Nanobody variants against a Chloroflexota phosphoribosyltransferase domain-containing protein

Target sequence: MTVETFYSYERRTGVRTVDWNEFYAICKGLALAVAPYQPDVIVGVAKGGLYAATLLAHFLRVDIVPVAVTRRVDDRVVADDPFWRIRPDAALIHGKRVLVVDEIAGSGKTVGLVRAEAQRLGAAQVQVALAFAHSWGTDAAEYIGLISDDFLCLPWGREIVQNGGFVMHPEYLHGLRAQGVQPGPEHLLGIAAVEAEKRMTIPQ

Starting nanobody (both chains numbered sequentially, with no antibody scheme): QVQLQESGGGLVQPGGSLRLSCAASGTTIAYTQMGWYRQAPGKERELVASILTLARTYYAESVEGRFTISRDNVKNTLYLQMNSLKPEDTAMYYCRDWPNKSWGQGTQVTVSS

Predicted starting complex, target first:
């Protein structure tokens, strides 16, 4: 356990649930912030960064280059520093104004690694956008979609498939409990989806 | 080059108010993401308030309801209205422009009787 991981966990002041509609609105704001930079290409950091990266690529009408960086082998953390699983193709980076997009930065090591690689491959310029940042992590990026000190319950991080059904994602359950929050129906995507479907089927 | 100049700090009694200003040059603040940070002696610099695109704002829990961030696009100036000031708000206050990674020199706020 790194000192950064430990302190980031202790600094969270509650729970914030983000549904897909709010995430879309956050990404519209992020796209407006990024637009003056005029990126030629978006480098999306899989998996969590690809949600925002893909939306931004559509909003800004630019190509996307997915990359993958991890600290894990076989679901176990094996390194303190991240290492590459999928590198960007140099032909897609050289001479380009690159925007690196990730979900959120903890230590900043992942986006730092991707920024450095794009620079090494001859990018004309590299900037970083984060869908989310905690107040202590804002130095990792030039653009931020949402700043919150809460534990963020993201729509793609709430559930997993286990034993033929959906169960709450263990990390999500752990995060709720670490904030002193009793897990309940309002923390599941299904409850929010049912409420949204009711609004969609009622005549406006 | 982006330049940021803070002003409006000073000595004020508990419960009082101050309005900080951050005049920007070399960039147009209407389209940028900016924030106010503070640093008290012996403490880390902390984000106090920010203003993002589409009027999305952030406030630290310790100041929410008391502080208001805003901008004047005509004057190209960012503001922090600070009400109901407490001794623990005593710090050097800095504005920041995230896209350009620029900082101002800071303005001191001291809240004491």
């Amino acid at each position: 356990m790194t000192v950064e991981t430990f302190y980031s966990y202790e600094r969270r002041t509650g729970v914030r649930t983000v549904d897909w509609n709010e995430f879309y609105a956050i990404c519209k704001g992020l796209a407006l912030a990024v637009a003056p930079y005029q990126p030629d290409v978006i480098v999306g950091v899989a998996k969590g960064g690809l949600y925002a990266a893909t939306l931004l690529a559509h909003f800004l009408r630019v190509d996307i280059v997915p990359v993958a960086v991890t600290r894990r082998v076989d679901d176990r953390v094996v390194a303190d520093d991240p290492f590459w699983r999928i590198r960007p193709d140099a032909a897609l980076i050289h001479g380009k104004r690159v925007l690196v997009v990730d979900e959120i930065a903890g230590s900043g090591k992942t986006v730092g690694l991707v920024r450095a690689e794009a620079q090494r491959l001859g990018a004309a310029q590299v900037q970083v956008a984060l869908a989310f940042a905690h107040s202590w992590g804002t130095d990792a990026a030039e653009y931020i979609g949402l700043i919150s000190d809460d534990f963020l319950c993201l729509p793609w991080g709430r559930e997993i498939v286990q034993n033929g059904g959906f169960v709450m994602h263990p990390e999500y359950l752990h995060g709720l409990r670490a904030q002193g929050v009793q897990p309940g129906p309002e923390h599941l995507l299904g409850i929010a989806a049912v409420e949204a479907e009711k609004r969609m089927t009622i005549p406006q | 080059q982006v330049q940021l100049q803070e002003s409006g700090g000073g000595l004020v009694q508990p419960g009082g108010s101050l309005r900080l200003s951050c005049a920007a040059s070399g960039t147009t603040i209407a389209y940028t993401q900016m924030g106010w940070y503070r640093q008290a002696p012996g403490k880390e610099r902390e984000l106090v308030a920010s203003i993002l695109t589409l009027a999305r704002t952030y406030y630290a829990e310790s100041v929410e309801g008391r502080f208001t961030i805003s901008r004047d696009n005509v004057k190209n100036t960012l503001y922090l209205q600070m009400n109901s000031l407490k001794p623990e708000d005593t710090a050097m206050y800095y504005c920041r422009d995230w896209p350009n990674k620029s900082w101002g020199q800071g303005t001191q706020v001291t809240v004491s009787s």

All structures and binding changes described here are computational predictions, not experimental observations.

Variant 1. Thr53Val changed a CDR2 residue that lay against Gly29, Leu32 and Ala33 on a target helix and hydrogen-bonded to the Gly29 backbone. The variant was a much poorer predicted binder than the starting design, which remained the baseline. Valine kept Leu32 and Ala33 but lost Gly29. The two side chains are nearly the same shape, so the missing hydroxyl was the likely cause.

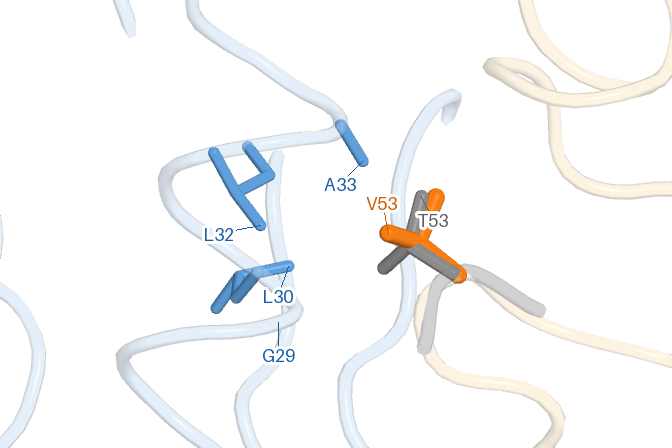
Thr53Val beside target Gly29, Leu32 and Ala33, with the old side chain gray, the new one orange and target residues blue. Each close-up shows one of several predicted models, with close polar atoms joined by dashes; only those that persist from model to model count as bonds in the text.

Variant 2. Tyr31Leu + Leu52Arg replaced a CDR1 tyrosine that grazed target Ala33 and a CDR2 leucine that brushed the target loop from Ile144 to Ile147. The pair was predicted to be strongly deleterious. Leu31 made no lasting contact, while Arg52 lay along the loop and hydrogen-bonded to the Gly145 backbone. Burying a charge among hydrophobic residues may have been costly, but the two edits cannot be separated.

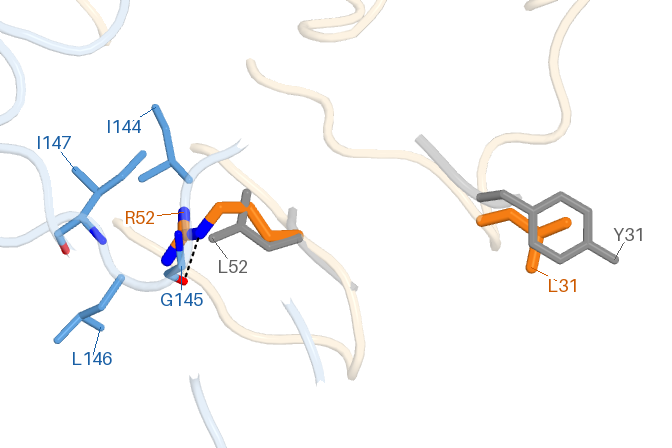
Tyr31Leu + Leu52Arg, with target Ile144, Gly145, Leu146 and Ile147.

Variant 3. Trp98Tyr altered a CDR3 residue that rested on target Thr138 and Ile147. This was a better predicted binder and became the baseline. Tyr98 only skimmed target Glu142 and Ile147. Elsewhere, binder Arg56 picked up target Ile26 and binder Thr53 lost Leu32. These contacts do not readily explain the gain, though a smaller ring may have let the nanobody settle differently.

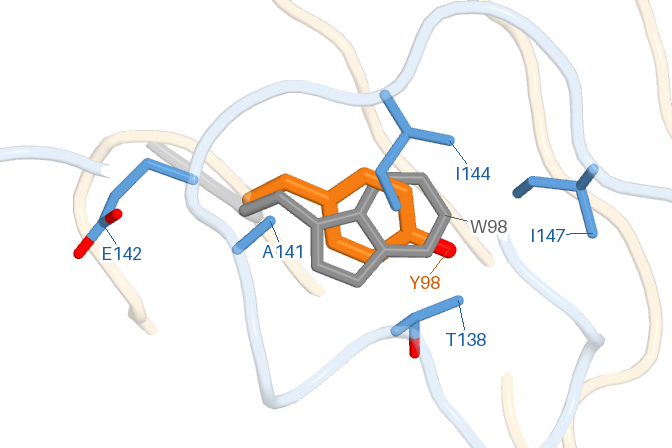
Trp98Tyr, with target Thr138, Glu142 and Ile147.

Variant 4. Leu54Thr shortened a CDR2 side chain that covered Lys28, Gly29 and Leu32 on the target helix. The predicted effect was strongly deleterious, and the complex could not be modelled reliably. Glycine leaves room on a helix surface, and leucine probably filled it in a way that a short, polar threonine could not.

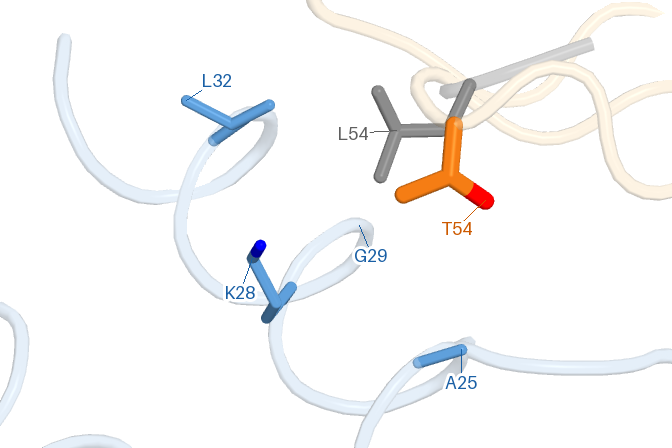
Leu54Thr, with target Lys28, Gly29 and Leu32.

Variant 5. Gln33His replaced a CDR1 glutamine that touched target Ala33 and hydrogen-bonded to the backbone of target Ile144. The result was a far poorer predicted binder. His33 leaned on Ile144 but kept neither original interaction, and a new contact between binder Tyr98 and target Thr138 did not compensate. The rigid ring probably could not put a polar group where the flexible amide had.

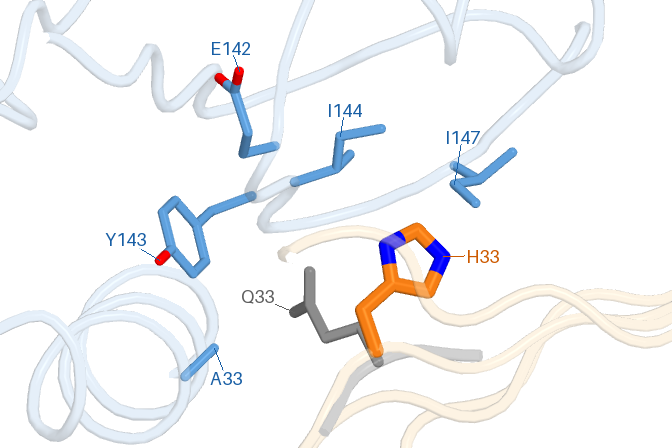
Gln33His, with target Ala33, Ile144 and Ile147.

Variant 6. Tyr98Leu removed the CDR3 ring that lightly touched target Glu142 and Ile147. It was predicted to be highly deleterious, and no dependable binding arrangement emerged. Such light contacts hardly account for the loss. Since tryptophan and tyrosine both supported a modelled complex, an aromatic ring here may help shape CDR3.

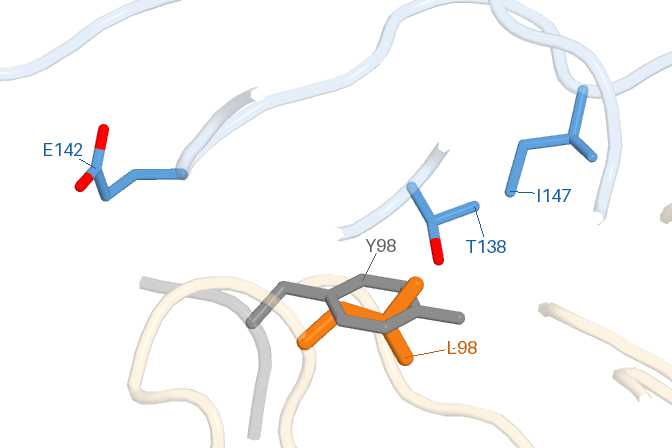
Tyr98Leu, with target Thr138, Glu142 and Ile147.

Variant 7. Tyr58Ala trimmed a CDR2 residue that spanned target Ser135, Ile147 and Asp149 and hydrogen-bonded to the aspartate. This made a much poorer predicted binder whose position on the target was uncertain. Alanine offers neither a broad ring nor a hydroxyl, and losing both probably left this patch unengaged.

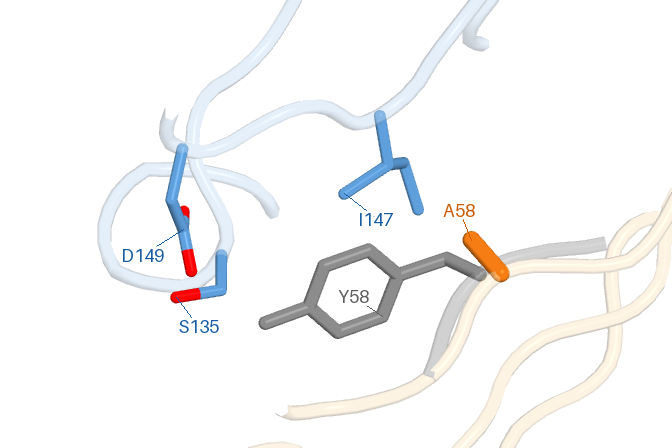
Tyr58Ala laid onto the baseline's pose, with target Ser135, Ile147 and Asp149.

Variant 8. Arg96Tyr exchanged the CDR3 arginine that formed a salt bridge with target Asp139. The edit was predicted to be severely deleterious, leaving no trustworthy model of the complex. A neutral tyrosine cannot pair charges with aspartate, which suggests that the bridge was an anchor.

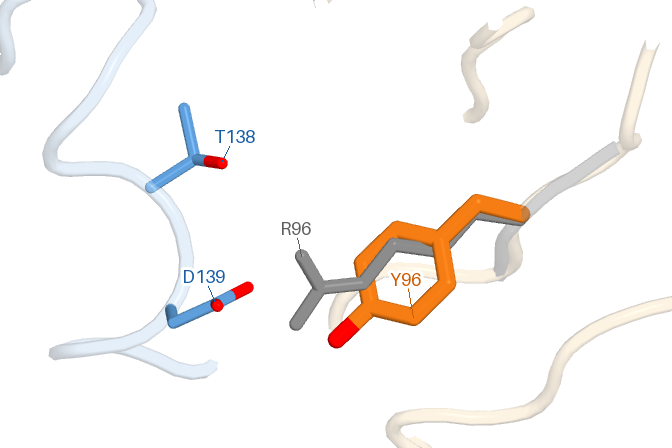
Arg96Tyr laid onto the baseline's pose, with target Thr138 and Asp139.

Variant 9. Leu52Ala cut back a CDR2 leucine that, in the current baseline, sat against target Leu146 and Ile147. It was a far poorer predicted binder. Ala52 had no persistent contact, and binder Gln33 slipped off target Ala33. A methyl group was probably too short to reach the hydrophobic loop.

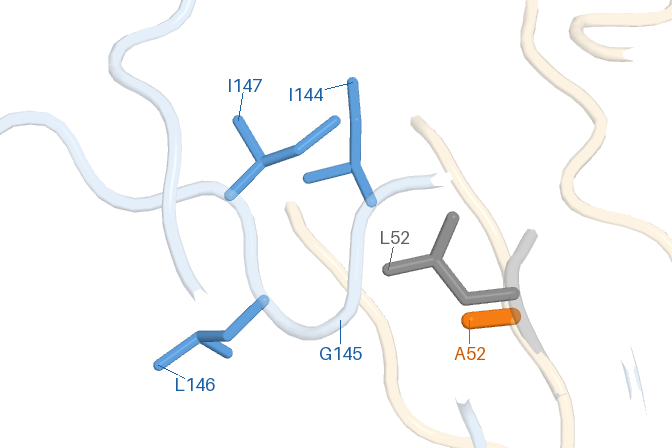
Leu52Ala, with target Ile144, Leu146 and Ile147.

Variant 10. Gln33Phe put a nonpolar ring in place of the CDR1 amide that linked target Ala33 and the Ile144 backbone. The prediction was strongly deleterious. Phe33 met target Ile144 and Ile147, but the hydrogen bond was gone, and binder Tyr58 no longer packed against target Asp149. As with histidine, ring contacts apparently could not replace the bond to the backbone.

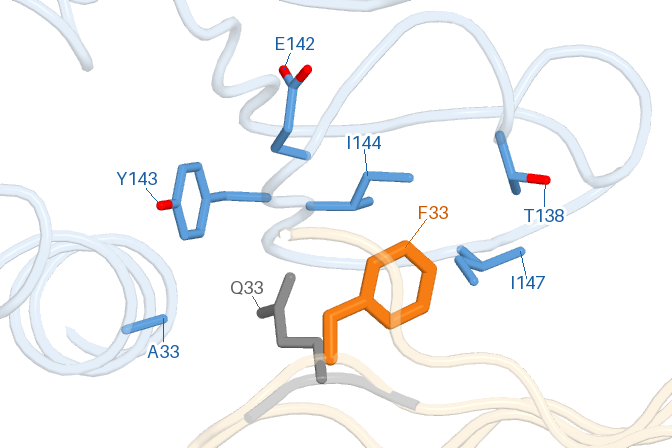
Gln33Phe, with target Ala33, Ile144 and Ile147.

Variant 11. Arg56Leu + Pro99Trp changed a CDR2 arginine that touched target Ile26, near the like-charged target Arg16, and a CDR3 proline that rested on target Tyr143. Together they gave a much poorer predicted binder with no well-defined placement. Tryptophan may have been too bulky, or leucine too short, and either could have outweighed any relief of charge repulsion.

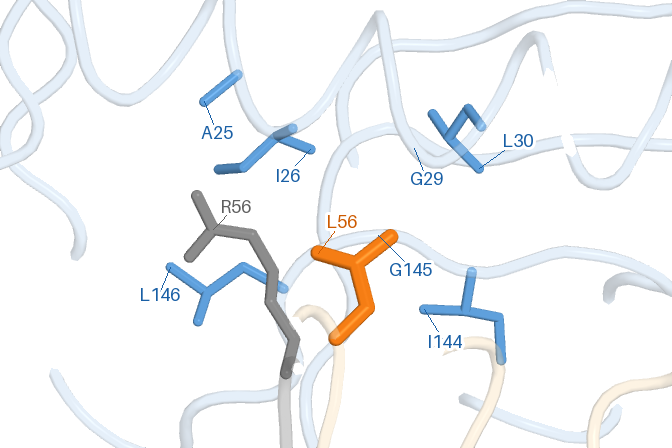
The Arg56Leu edit, with target Ile26, Gly145 and Leu146.

Variant 12. Tyr31Met + Pro99Ala replaced a CDR1 tyrosine that by now had no stable contact and the CDR3 proline on target Tyr143. The combination was predicted to be beneficial, and both edits joined the baseline. Met31 just reached target Leu32 and Ala33. Ala99 kept Tyr143 and added a backbone-to-backbone hydrogen bond with target Glu142. Alanine has the backbone NH that proline lacks, a plausible source of the gain, although neither edit was tried alone.

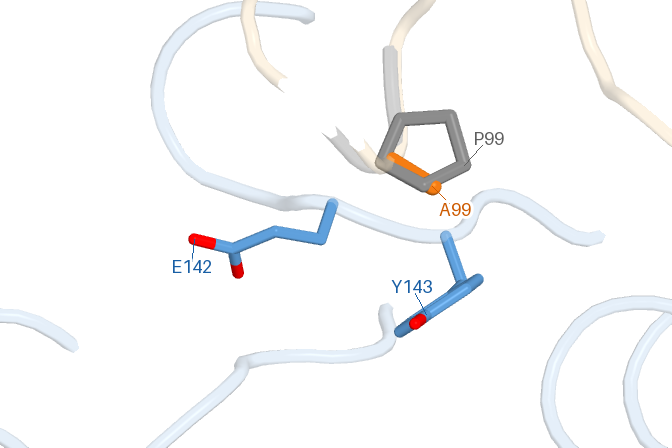
The Pro99Ala edit, with target Glu142 and Tyr143.

Variant 13. Arg56Val shortened the CDR2 arginine, which lay across target Ile26 and Leu146 near target Arg16. Valine made the design a far poorer predicted binder. It kept Leu146 but lost Ile26, while binder Leu52 shifted from target Leu146 and Ile147 to Gly29 and Gly145. Arginine's long side chain seemed to contribute more through packing than its charge cost.

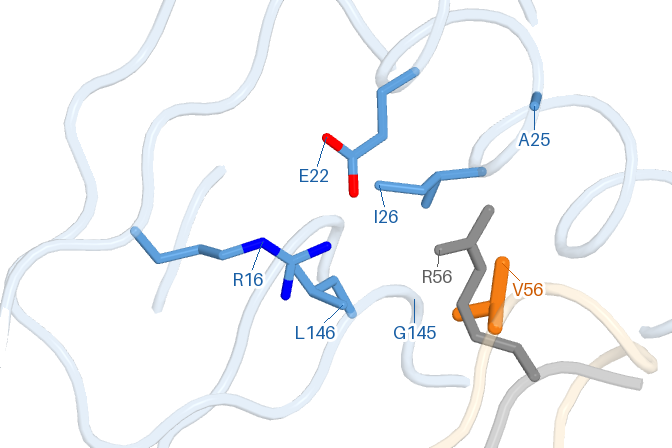
Arg56Val, with target Arg16, Ile26 and Leu146.

Variant 14. Arg56Phe + Ala99Pro replaced that same arginine on target Ile26 and Leu146, along with the alanine that touched target Tyr143 and bonded to the Glu142 backbone. The pair was predicted to be deleterious. Phe56 covered target Ala25, Ile26 and Leu146, while Pro99 kept Tyr143 but lost the hydrogen bond. The drop was smaller than with Val56, which fits a need for reach at 56, but the blame cannot be divided between the edits.

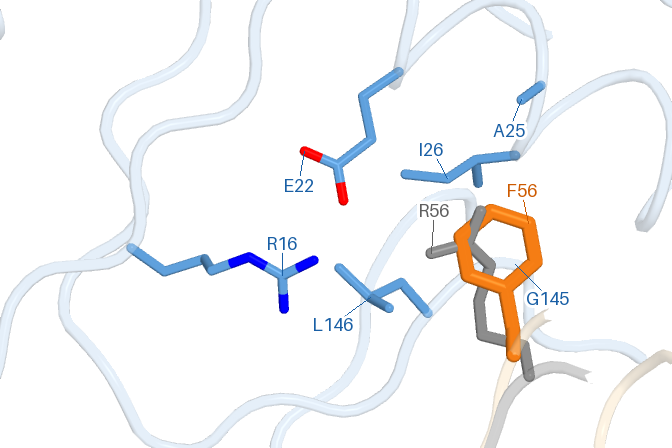
The Arg56Phe edit, with target Ala25, Ile26 and Leu146.

Variant 15. Ala99Glu introduced an acid at the CDR3 position that contacted target Glu142 and Tyr143. This was a much poorer predicted binder, and its binding mode was unresolved. Repulsion from Glu142 is a likely reason, perhaps compounded by the larger side chain.

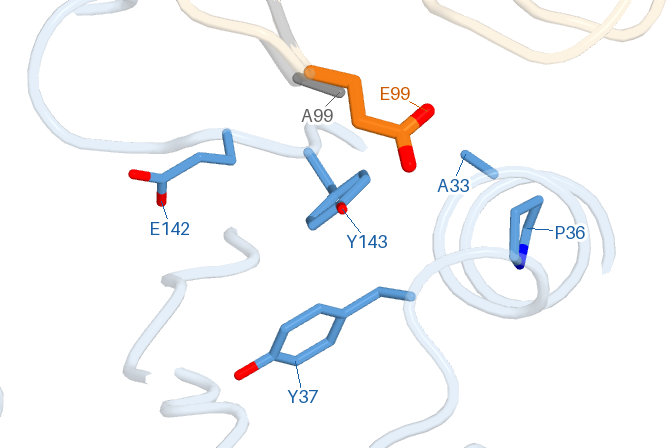
Ala99Glu laid onto the baseline's pose, with target Glu142 and Tyr143.

Variant 16. Leu52Asn substituted a polar residue of similar size for the CDR2 leucine on target Leu146 and Ile147. The change was predicted to be highly deleterious. Asn52 only grazed target Gly145, and binder Gln33, Thr53 and Leu54 each lost some contact with the target helix, although binder Tyr98 gained contacts. Taken with the alanine result, this suggests that position 52 needs both size and hydrophobicity.

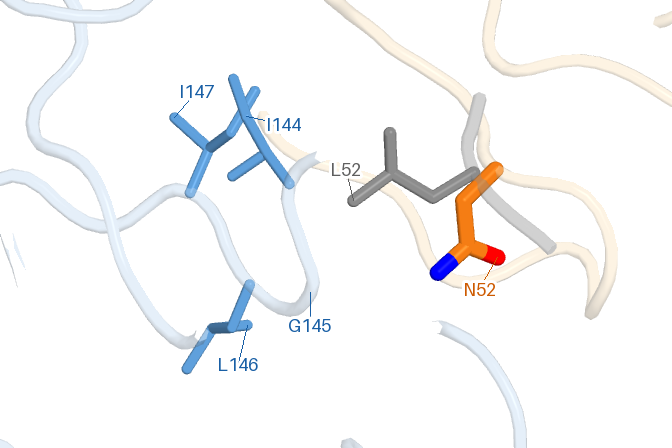
Leu52Asn, with target Gly145, Leu146 and Ile147.

Variant 17. Tyr58Trp + Ala99Leu enlarged the CDR2 residue on target Ser135, Ile147 and Asp149 and the CDR3 residue on target Glu142 and Tyr143. The variant was a poorer predicted binder. Trp58 kept Ser135 and Ile147 but lost Asp149, and Leu99 touched both of its neighbours without the backbone hydrogen bond. Binder Lys101 also gave up its salt bridge with Glu142 and bonded to the target Ala141 backbone. The lost polar pairings probably outweighed the added packing, though neither edit was isolated.

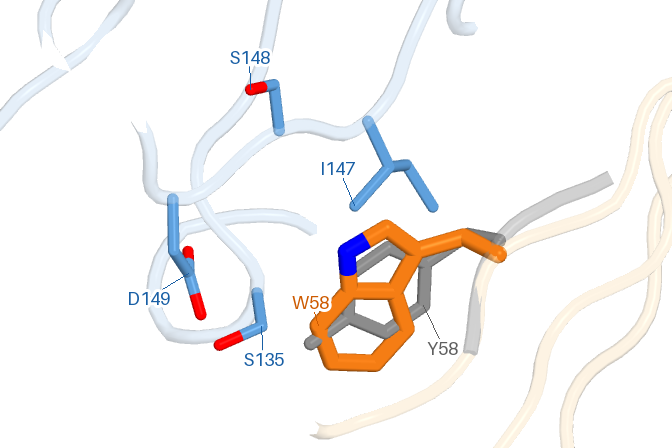
The Tyr58Trp edit, with target Ser135, Ile147 and Asp149.

The best design was variant 12, carrying Tyr31Met + Trp98Tyr + Pro99Ala. It was a far better predicted binder than the start, with a confidently modelled interface.

Final sequence: QVQLQESGGGLVQPGGSLRLSCAASGTTIAMTQMGWYRQAPGKERELVASILTLARTYYAESVEGRFTISRDNVKNTLYLQMNSLKPEDTAMYYCRDYANKSWGQGTQVTVSS

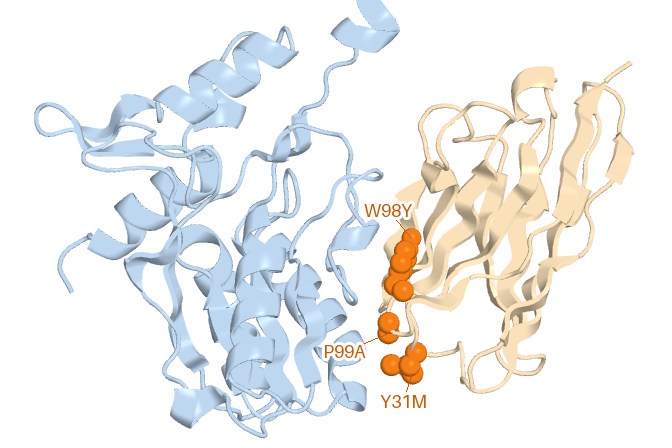
The final complex, with the target pale blue, the nanobody pale orange and the changed side chains as orange spheres.

Against this target, the predictions favor a binder that combines hydrophobic packing with well-placed polar groups. On the target helix around Gly29, they favor a hydroxyl from binder Thr53 and a sizeable nonpolar side chain from Leu54. Along the target's Ile144 to Asp149 loop, they favor the flexible amide of binder Gln33, the hydrophobic bulk of Leu52, the reach of Arg56 and the ring and hydroxyl of Tyr58. Binder framework residues Tyr37 and Leu47 also met target Thr138 and Ser135/Ile147, respectively, but were never varied.

In CDR3, the predictions favor a positive charge at 96 for target Asp139, tyrosine at 98, and probably a small residue with a free backbone NH at 99. Binder Lys101, also never varied, paired with target Glu142. The changes to avoid, going by the predictions, are rings at 33, small or polar residues at 52 and 54, short side chains at 56 and 58, leucine at 98, an acid at 99, and removal of the hydroxyl at 53 or the charge at 96.